Engineer: How does a small helical binder grip a surface where lysine and arginine side chains lie beside a nonpolar patch? That is the problem this cell division protein poses for a 76-residue minibinder.

The target: MTTTELEAFFGTPNKAADFFGVSPEAFYQWRKRPGGLIPKGRAAEAEIRTKGKLVFRPELYNKISRSAA

The starting binder: SNEELEEKLSELAREYLGFDEDDVAQLREWLERGEYEMVIAVFLSLYVYLARKDPEKGKEFLEKFKEIMEEAIKNN

Computed backbone of the complex, before any changes:
């Protein structure tokens, strides 16, 4: 789940930050993460609280597939 | 007791669910606020994906998670 996806869903970065109860600065730090991916537990939280309207995609967080080679 | 639960769940989540420092900090906040239903929901949601990808690791996770939660109930 990316910060871009969340901004599109909630309308603004500040509204996305408010959903999680974090500061706008904390949300902007998530943008800087690899691929703009929010912390995995936060992605699961968002899926639960939006009743599946935002979807957790575990393949985006998958480090094990790189080690299978 | 809550400190012990936090440590055990954090260790489990780091090892099996790939939690980073931000995830562990959030887990601690949920436990401190008594949001145990959210913790369980998040852990089981991520468990489903773990078990589909690696059934053996999924089984290990679920056994350890059950043991941690049973111990926490016993000691409270």
């Amino acid at each position: 789940m990316t910060t871009t996806e969340l901004e599109a869903f909630f309308g603004t970065p500040n509204k996305a930050a408010d959903f999680f109860g974090v500061s706008p600065e904390a949300f902007y730090q998530w943008r800087k993460r690899p691929g703009g991916l929010i912390p995995k537990g936060r992605a699961a939280e968002a899926e639960i609280r939006t009743k599946g309207k935002l979807v957790f995609r575990p393949e985006l967080y998958n480090k094990i597939s790189r080690s299978a080679a | 007791s809550n400190e012990e639960l936090e440590e055990k769940l954090s260790e489990l989540a780091r090892e099996y669910l790939g939690f980073d420092e931000d995830d562990v900090a959030q887990l601690r906040e949920w436990l401190e606020r008594g949001e145990y239903e959210m913790v369980i929901a998040v852990f089981l949601s991520l468990y489903v994906y773990l078990a589909r990808k690696d059934p053996e690791k999924g089984k290990e996770f679920l056994e350890k998670f059950k043991e941690i939660m049973e111990e926490a109930i016993k000691n409270n």

Analyst: Nothing here is measured in a lab: both the structures and the effects of changes are computed predictions. At the start, the binder's first loop and helix 2 meet target Arg33 and the stretch from Pro39 to Arg42, while helix 3 lies across target Ala44, Phe56 and Pro58. Each variant is made from, and compared with, the best design so far, called the template.

Engineer: What does W30M do? Binder Trp30, in helix 2, rests against target Glu45.

Analyst: The calculation favors it, and it becomes the template. Met30 has no steady partner, but binder Asp23 gains a salt bridge to target Lys40, and the binder's Gly18 backbone gains a hydrogen bond to the same lysine. Removing the bulky ring may let these neighbors settle differently.

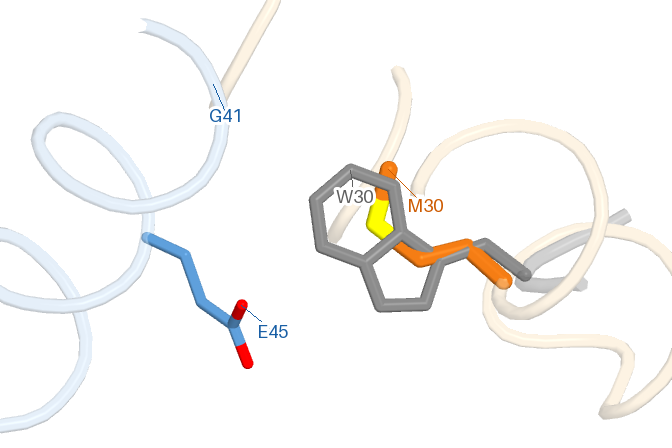
W30M near target Gly41 and Glu45, with the old side chain gray, the new one orange and target residues blue. The close-ups each come from a single predicted structure, whose polar contacts are dashed; the description keeps to bonds found in a majority of the models.

Engineer: And D23Y/E29L/Y49M? Binder Asp23 and Glu29 pair with target Lys40 and Arg42, and binder Tyr49 lies against target Pro58 and Ile64.

Analyst: This is strongly disfavored, and no reliable binding arrangement emerges. Losing acids that face positive residues is a plausible cause, though the changes cannot be separated.

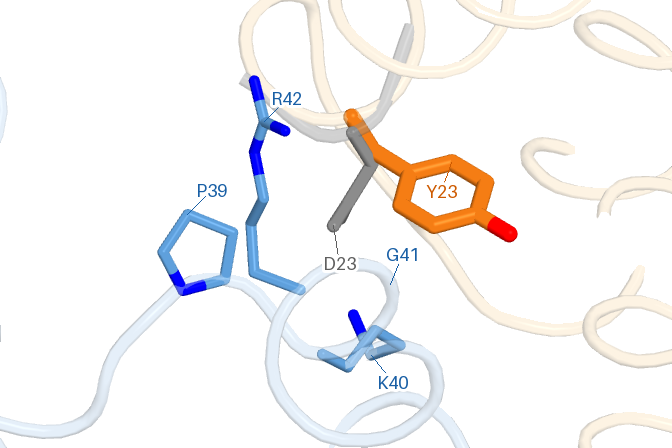
D23Y laid onto the earlier design's pose, by target Lys40, Gly41 and Arg42.

Engineer: What about Y49L alone, replacing that helix 3 ring beside target Pro58 and Ile64?

Analyst: It is expected to hurt badly. Leu49 still reaches target Pro58 and touches Phe56 in place of Ile64. The contacts hardly explain so large an effect, but a broad aromatic face may cover this patch better.

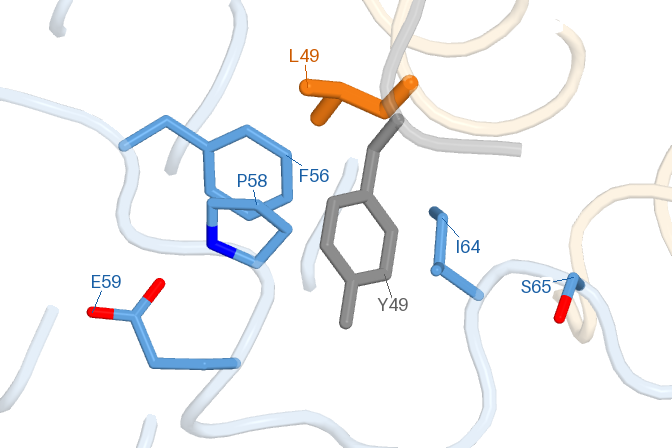
Y49L with target Phe56, Pro58 and Ile64.

Engineer: Take L17S/F19E/M38L. The binder's Leu17 backbone hydrogen-bonds to target Lys40, its Phe19 leans on that lysine, and its Met38 meets target Ile48 and Arg49.

Analyst: The calculation strongly disfavors the set and cannot place the binder with confidence. Polar replacements for Leu17 and Phe19 might unsettle the loop leaving helix 1, but M38L could also contribute.

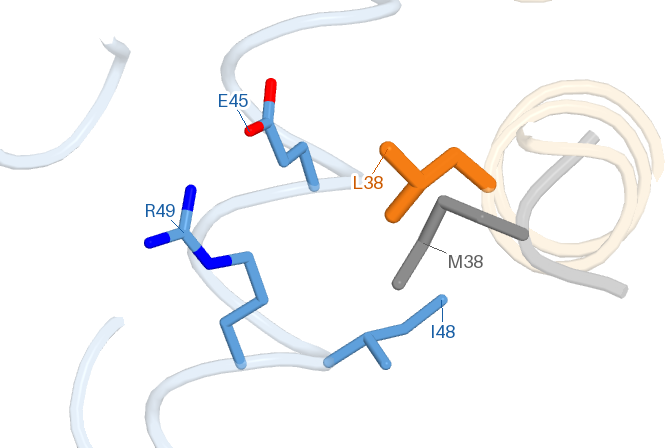
M38L with target Glu45, Ile48 and Arg49.

Engineer: How does L17I fare, given that this helix 1 leucine engages target Lys40 through its backbone?

Analyst: It is disfavored. Ile17 touches target Ile64 but loses the hydrogen bond, and target Lys40 also loses its packing with binder Phe19 and its salt bridge with binder Asp23. Branching close to the backbone may distort the entry to the loop.

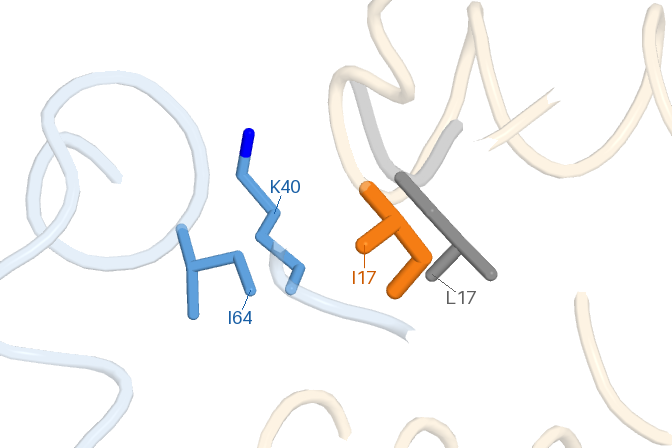
L17I with target Lys40 and Ile64.

Engineer: In that loop, binder Asp20 forms a salt bridge with target Arg33. What happens with D20G?

Analyst: That is expected to hurt. Gly20 makes no lasting contact, and the binder's Gly18 hydrogen bond and Asp23 salt bridge to target Lys40 disappear too. Besides removing a charge, glycine probably loosens the loop.

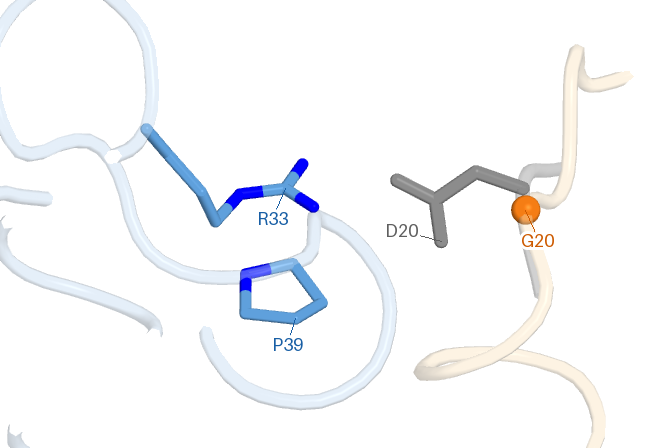
D20G with target Arg33 and Pro39.

Engineer: And G18Y/E29K/M38N? Binder Gly18 bonds to target Lys40, Glu29 pairs with target Arg42, and Met38 covers target Ile48 and Arg49.

Analyst: It is heavily disfavored, with no dependable complex predicted. Lysine could repel the arginine, and asparagine is short and polar for a place beside isoleucine, but neither effect is isolated.

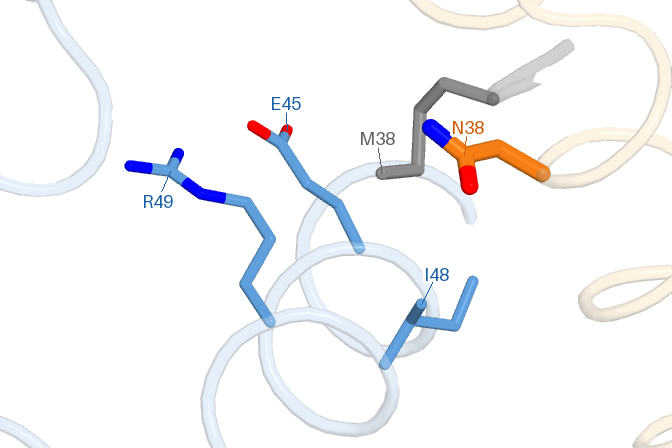
M38N with target Glu45, Ile48 and Arg49.

Engineer: What of F19M/D20T/D23H? Binder Phe19 and Asp23 contact target Lys40, Asp23 also bonds to the target's Gly41 backbone, and Asp20 pairs with target Arg33.

Analyst: Together they are expected to hurt greatly. The binder's position becomes uncertain, perhaps because acids that complement this basic edge are gone.

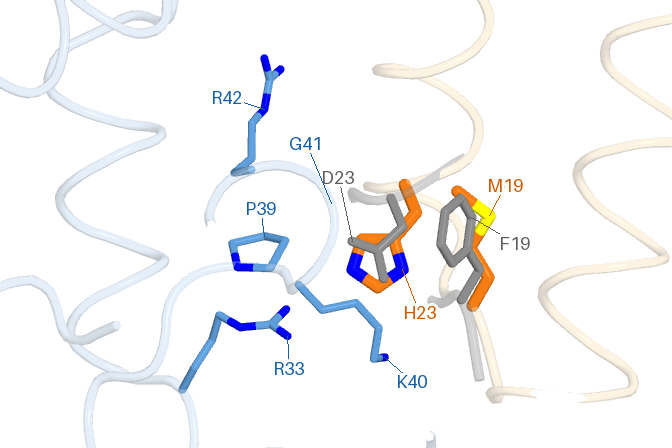
D23H and F19M laid onto the earlier design's pose, by target Arg33, Lys40 and Gly41.

Engineer: Consider F19L/M38R/K53R. Binder Phe19 touches target Lys40, Met38 touches target Ile48 and Arg49, and Lys53 in helix 3 has no regular partner.

Analyst: The variant is strongly disfavored and yields no trustworthy placement. An arginine facing target Arg49 may be repelled, although losing the loop's aromatic ring could matter too.

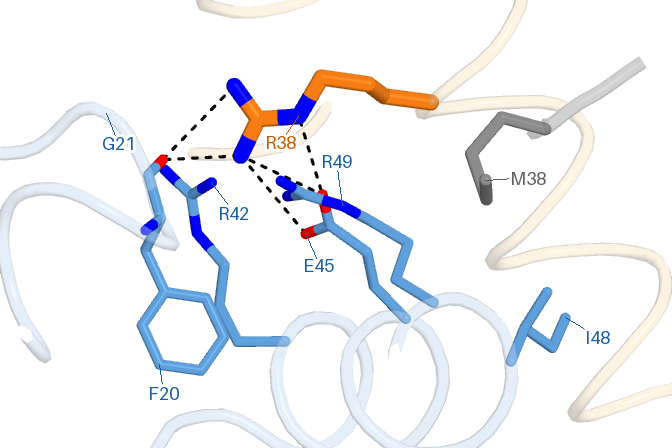
M38R with target Glu45, Ile48 and Arg49.

Engineer: How about L17E/D23N/L46F? Binder Leu17 and Asp23 engage target Lys40, while Leu46, in helix 3, sits on target Ala44 and Phe56.

Analyst: The calculation disfavors it by a wide margin, leaving the binding geometry unresolved. Asparagine cannot keep a salt bridge and phenylalanine might crowd the patch, but the blame cannot be divided.

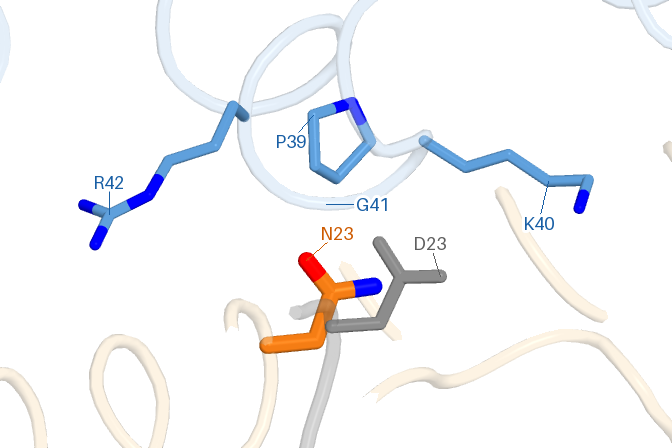
D23N with target Lys40, Gly41 and Arg42.

Engineer: And Y16F/G18D/Y49L? Binder Tyr16 in helix 1 grazes target Ile64, Gly18 bonds to target Lys40, and Tyr49 meets target Pro58 and Ile64.

Analyst: It is disfavored. Phe16 has no stable contact, and Leu49 touches target Phe56 and Pro58. Asp18 keeps the backbone bond and adds a salt bridge to target Lys63, which may be why the penalty is milder than for Y49L alone.

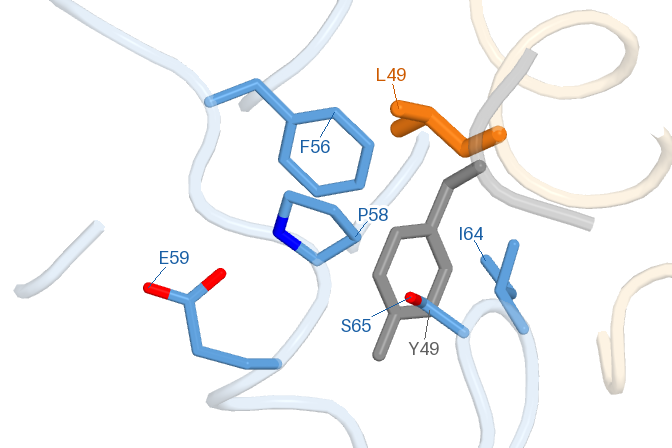
Y49L with target Phe56, Pro58 and Ile64.

Engineer: What does L17F do at the binder leucine whose backbone bonds to target Lys40?

Analyst: It is expected to hurt. Phe17 only brushes that lysine, the binder shifts, and its Asp23 and Gln26 lose their hydrogen bonds to target Gly41. As with isoleucine, the shape seems to suit this corner less well than leucine's.

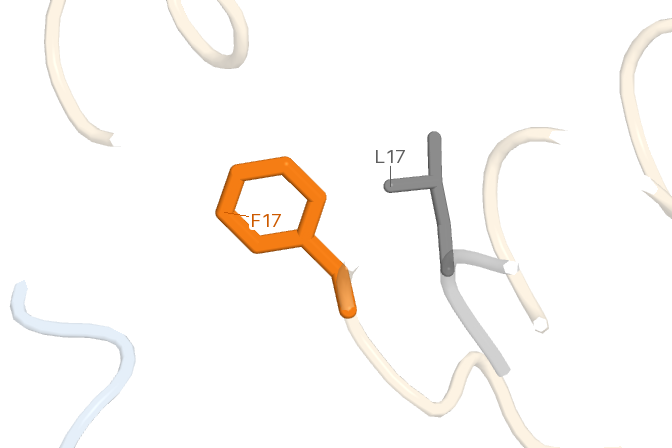
L17F, with no target residue near enough to draw.

Engineer: What about Q26E? Binder Gln26, in helix 2, hydrogen-bonds to target Glu45 and to the backbone of target Gly41 and Arg42.

Analyst: This is favored and becomes the template, with W30M retained. The binder shifts, and Glu26 forms a salt bridge with target Arg42 while lying against target Trp30 and Pro39. Binder Met30 now reaches target Arg42, and binder Arg33 bonds to the target's Gly21 backbone. The new charge pair and packing apparently outweigh the lost hydrogen bonds, including that of binder Leu17.

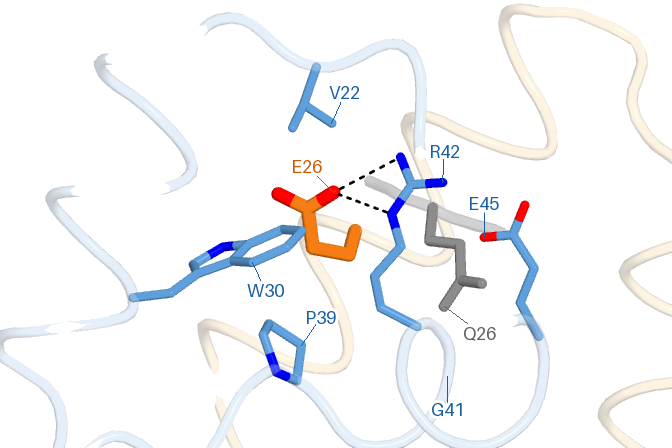
Q26E with target Trp30, Pro39, Arg42 and Glu45.

Engineer: Binder Tyr49 now rests on target Phe56 and Pro58, hydrogen-bonding to target Glu47 and the Phe56 backbone. How does Y49W compare?

Analyst: It is about neutral, so the template keeps tyrosine. Trp49 retains only the contact with target Pro58. Given the leucine result, an aromatic surface may matter more here than the hydroxyl.

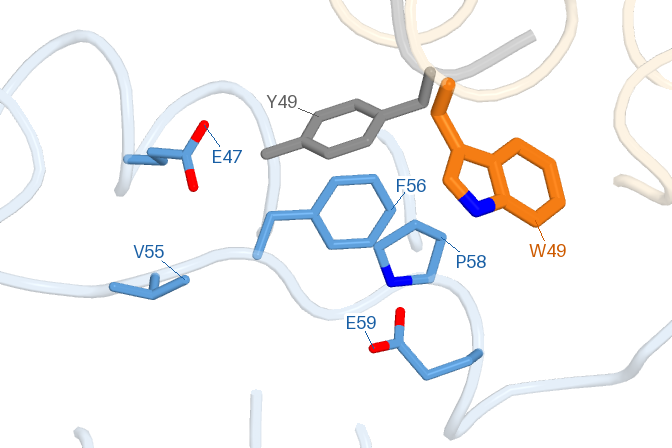
Y49W with target Glu47, Phe56 and Pro58.

Engineer: And E26K/M30I/A41D? Binder Glu26 and Met30 both contact target Arg42, and Ala41 in helix 3 just reaches target Ile48.

Analyst: These are expected to hurt severely, and no convincing complex is predicted. A positive charge facing arginine and an acid beside isoleucine are both plausible causes.

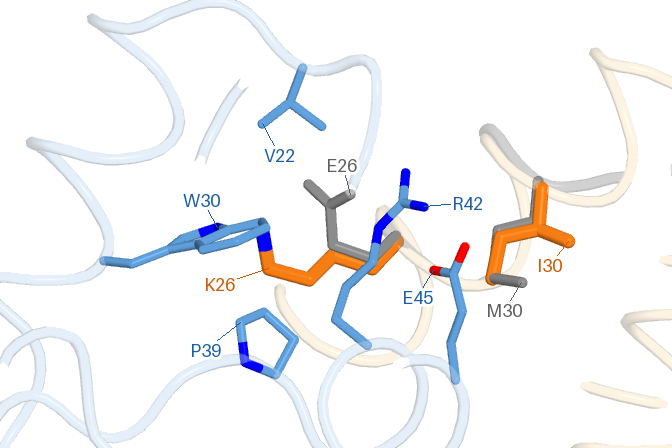
E26K and M30I laid onto the earlier design's pose, by target Trp30, Pro39 and Arg42.

Engineer: What happens with G18M, where the binder's loop backbone bonds to target Lys40?

Analyst: The calculation is essentially indifferent, and the template stands. Met18 keeps the bond, as aspartate does, which fits a contact that needs no particular side chain.

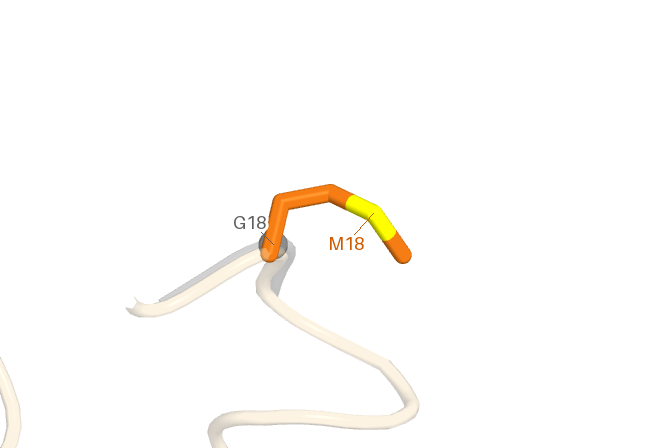
G18M, with no target residue near enough to draw.

Engineer: How about V42N? Binder Val42, in helix 3, nestles against target Gly41, Ala44 and Glu45.

Analyst: It is strongly disfavored. Asn42 hydrogen-bonds to target Glu45 but leaves target Ala44, and the binder shifts, breaking the salt bridge from its Asp22 to target Arg33. New polar contacts probably cannot repay the cost of putting an amide in a snug nonpolar spot.

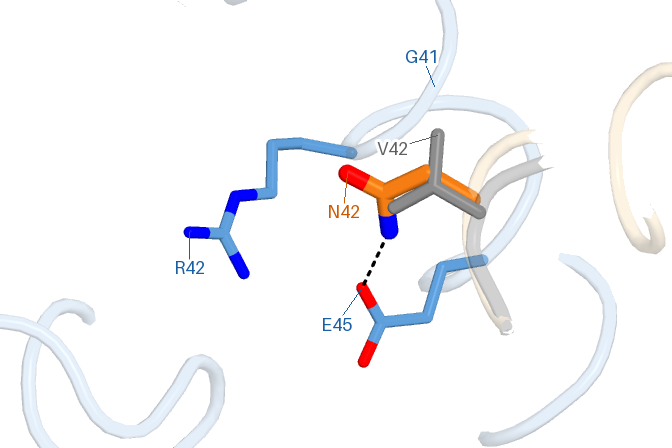
V42N with the old binder laid onto the new pose, by target Gly41, Arg42 and Glu45.

Engineer: What of E7K/A25R/E63K? These binder positions, in helices 1, 2 and 4, have no steady contact with the target.

Analyst: The set is expected to help and is carried into the template. The new residues make no steady target contact either, so the contacts do not explain the gain. Overall charge or helix stability might, but no single change can be credited.

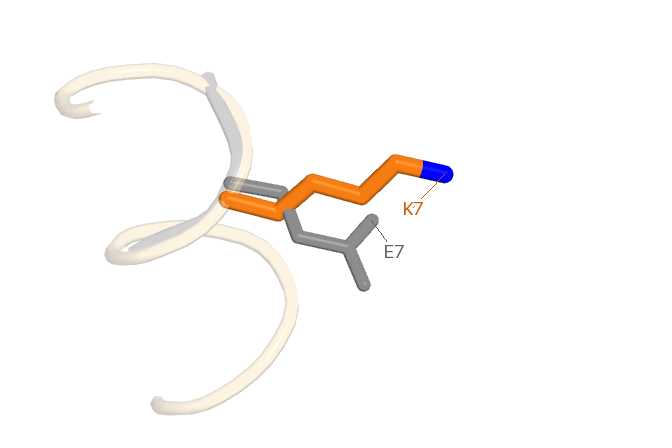
E7K, with no target residue near enough to draw.

Engineer: And E26Y/Y49E/K53I? Binder Glu26 pairs with target Arg42, Tyr49 meets target Glu47, Phe56 and Pro58, and Lys53 now hydrogen-bonds to target Ser65.

Analyst: The calculation disfavors it. In a shifted complex, Tyr26 lies along target Gly41 and Arg42 and bonds to target Glu45, Glu49 keeps only target Pro58, and Ile53 has no partner. Losing the salt bridge and the aromatic cover at position 49 may both contribute.

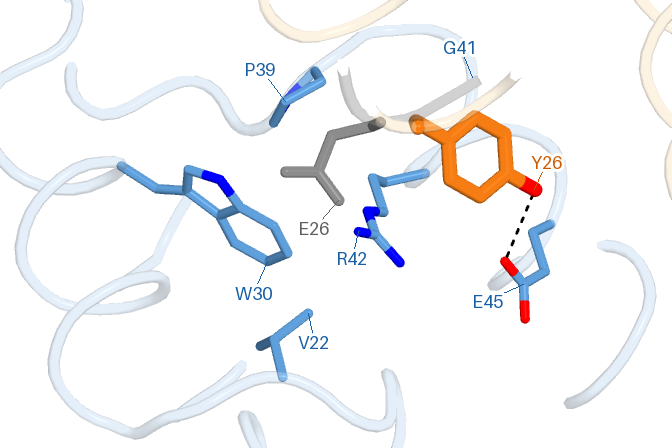
E26Y with target Gly41, Arg42 and Glu45.

Engineer: Which design comes out best overall?

Analyst: The one carrying E7K/A25R/Q26E/W30M/E63K. It is strongly favored over the start, and its interface is predicted with confidence.

Its sequence: SNEELEKKLSELAREYLGFDEDDVRELREMLERGEYEMVIAVFLSLYVYLARKDPEKGKEFLKKFKEIMEEAIKNN

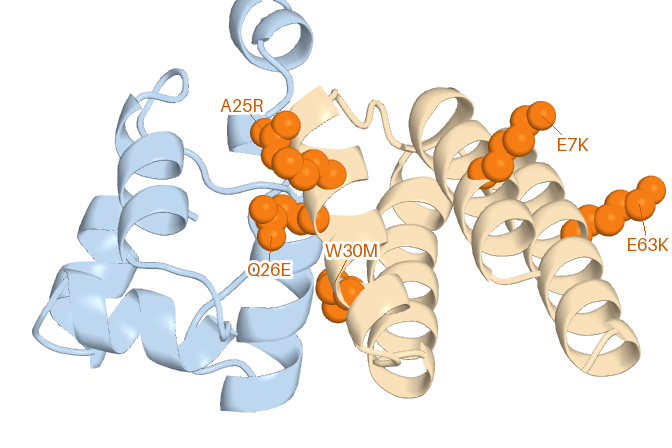
The whole final complex, with the target pale blue, the binder pale orange and side chains that differ from the start as orange spheres.

Engineer: So what does this target want from a binder?

Analyst: The predictions favor acids facing its basic residues: binder Asp20 and Asp22 at target Arg33, Asp23 at target Lys40, and Glu26 at target Arg42. Single changes support Asp20 and Glu26, while the case for the others rests on contacts or combined changes.

They also favor a largely nonpolar face on helix 3, with binder Val42 against target Gly41 and Ala44, and an aromatic residue at 49 over target Pro58. Binder Met38 and Leu46 complete that face, though neither is varied alone. Elsewhere on the binder, leucine is preferred at 17, methionine is favored over tryptophan at 30, and position 18 tolerates methionine.

The predictions argue against asparagine at binder position 42, leucine at 49, glycine at 20, and isoleucine or phenylalanine at 17. Less directly, they warn against putting positive charges at 26, 29 or 38, opposite the target's arginines.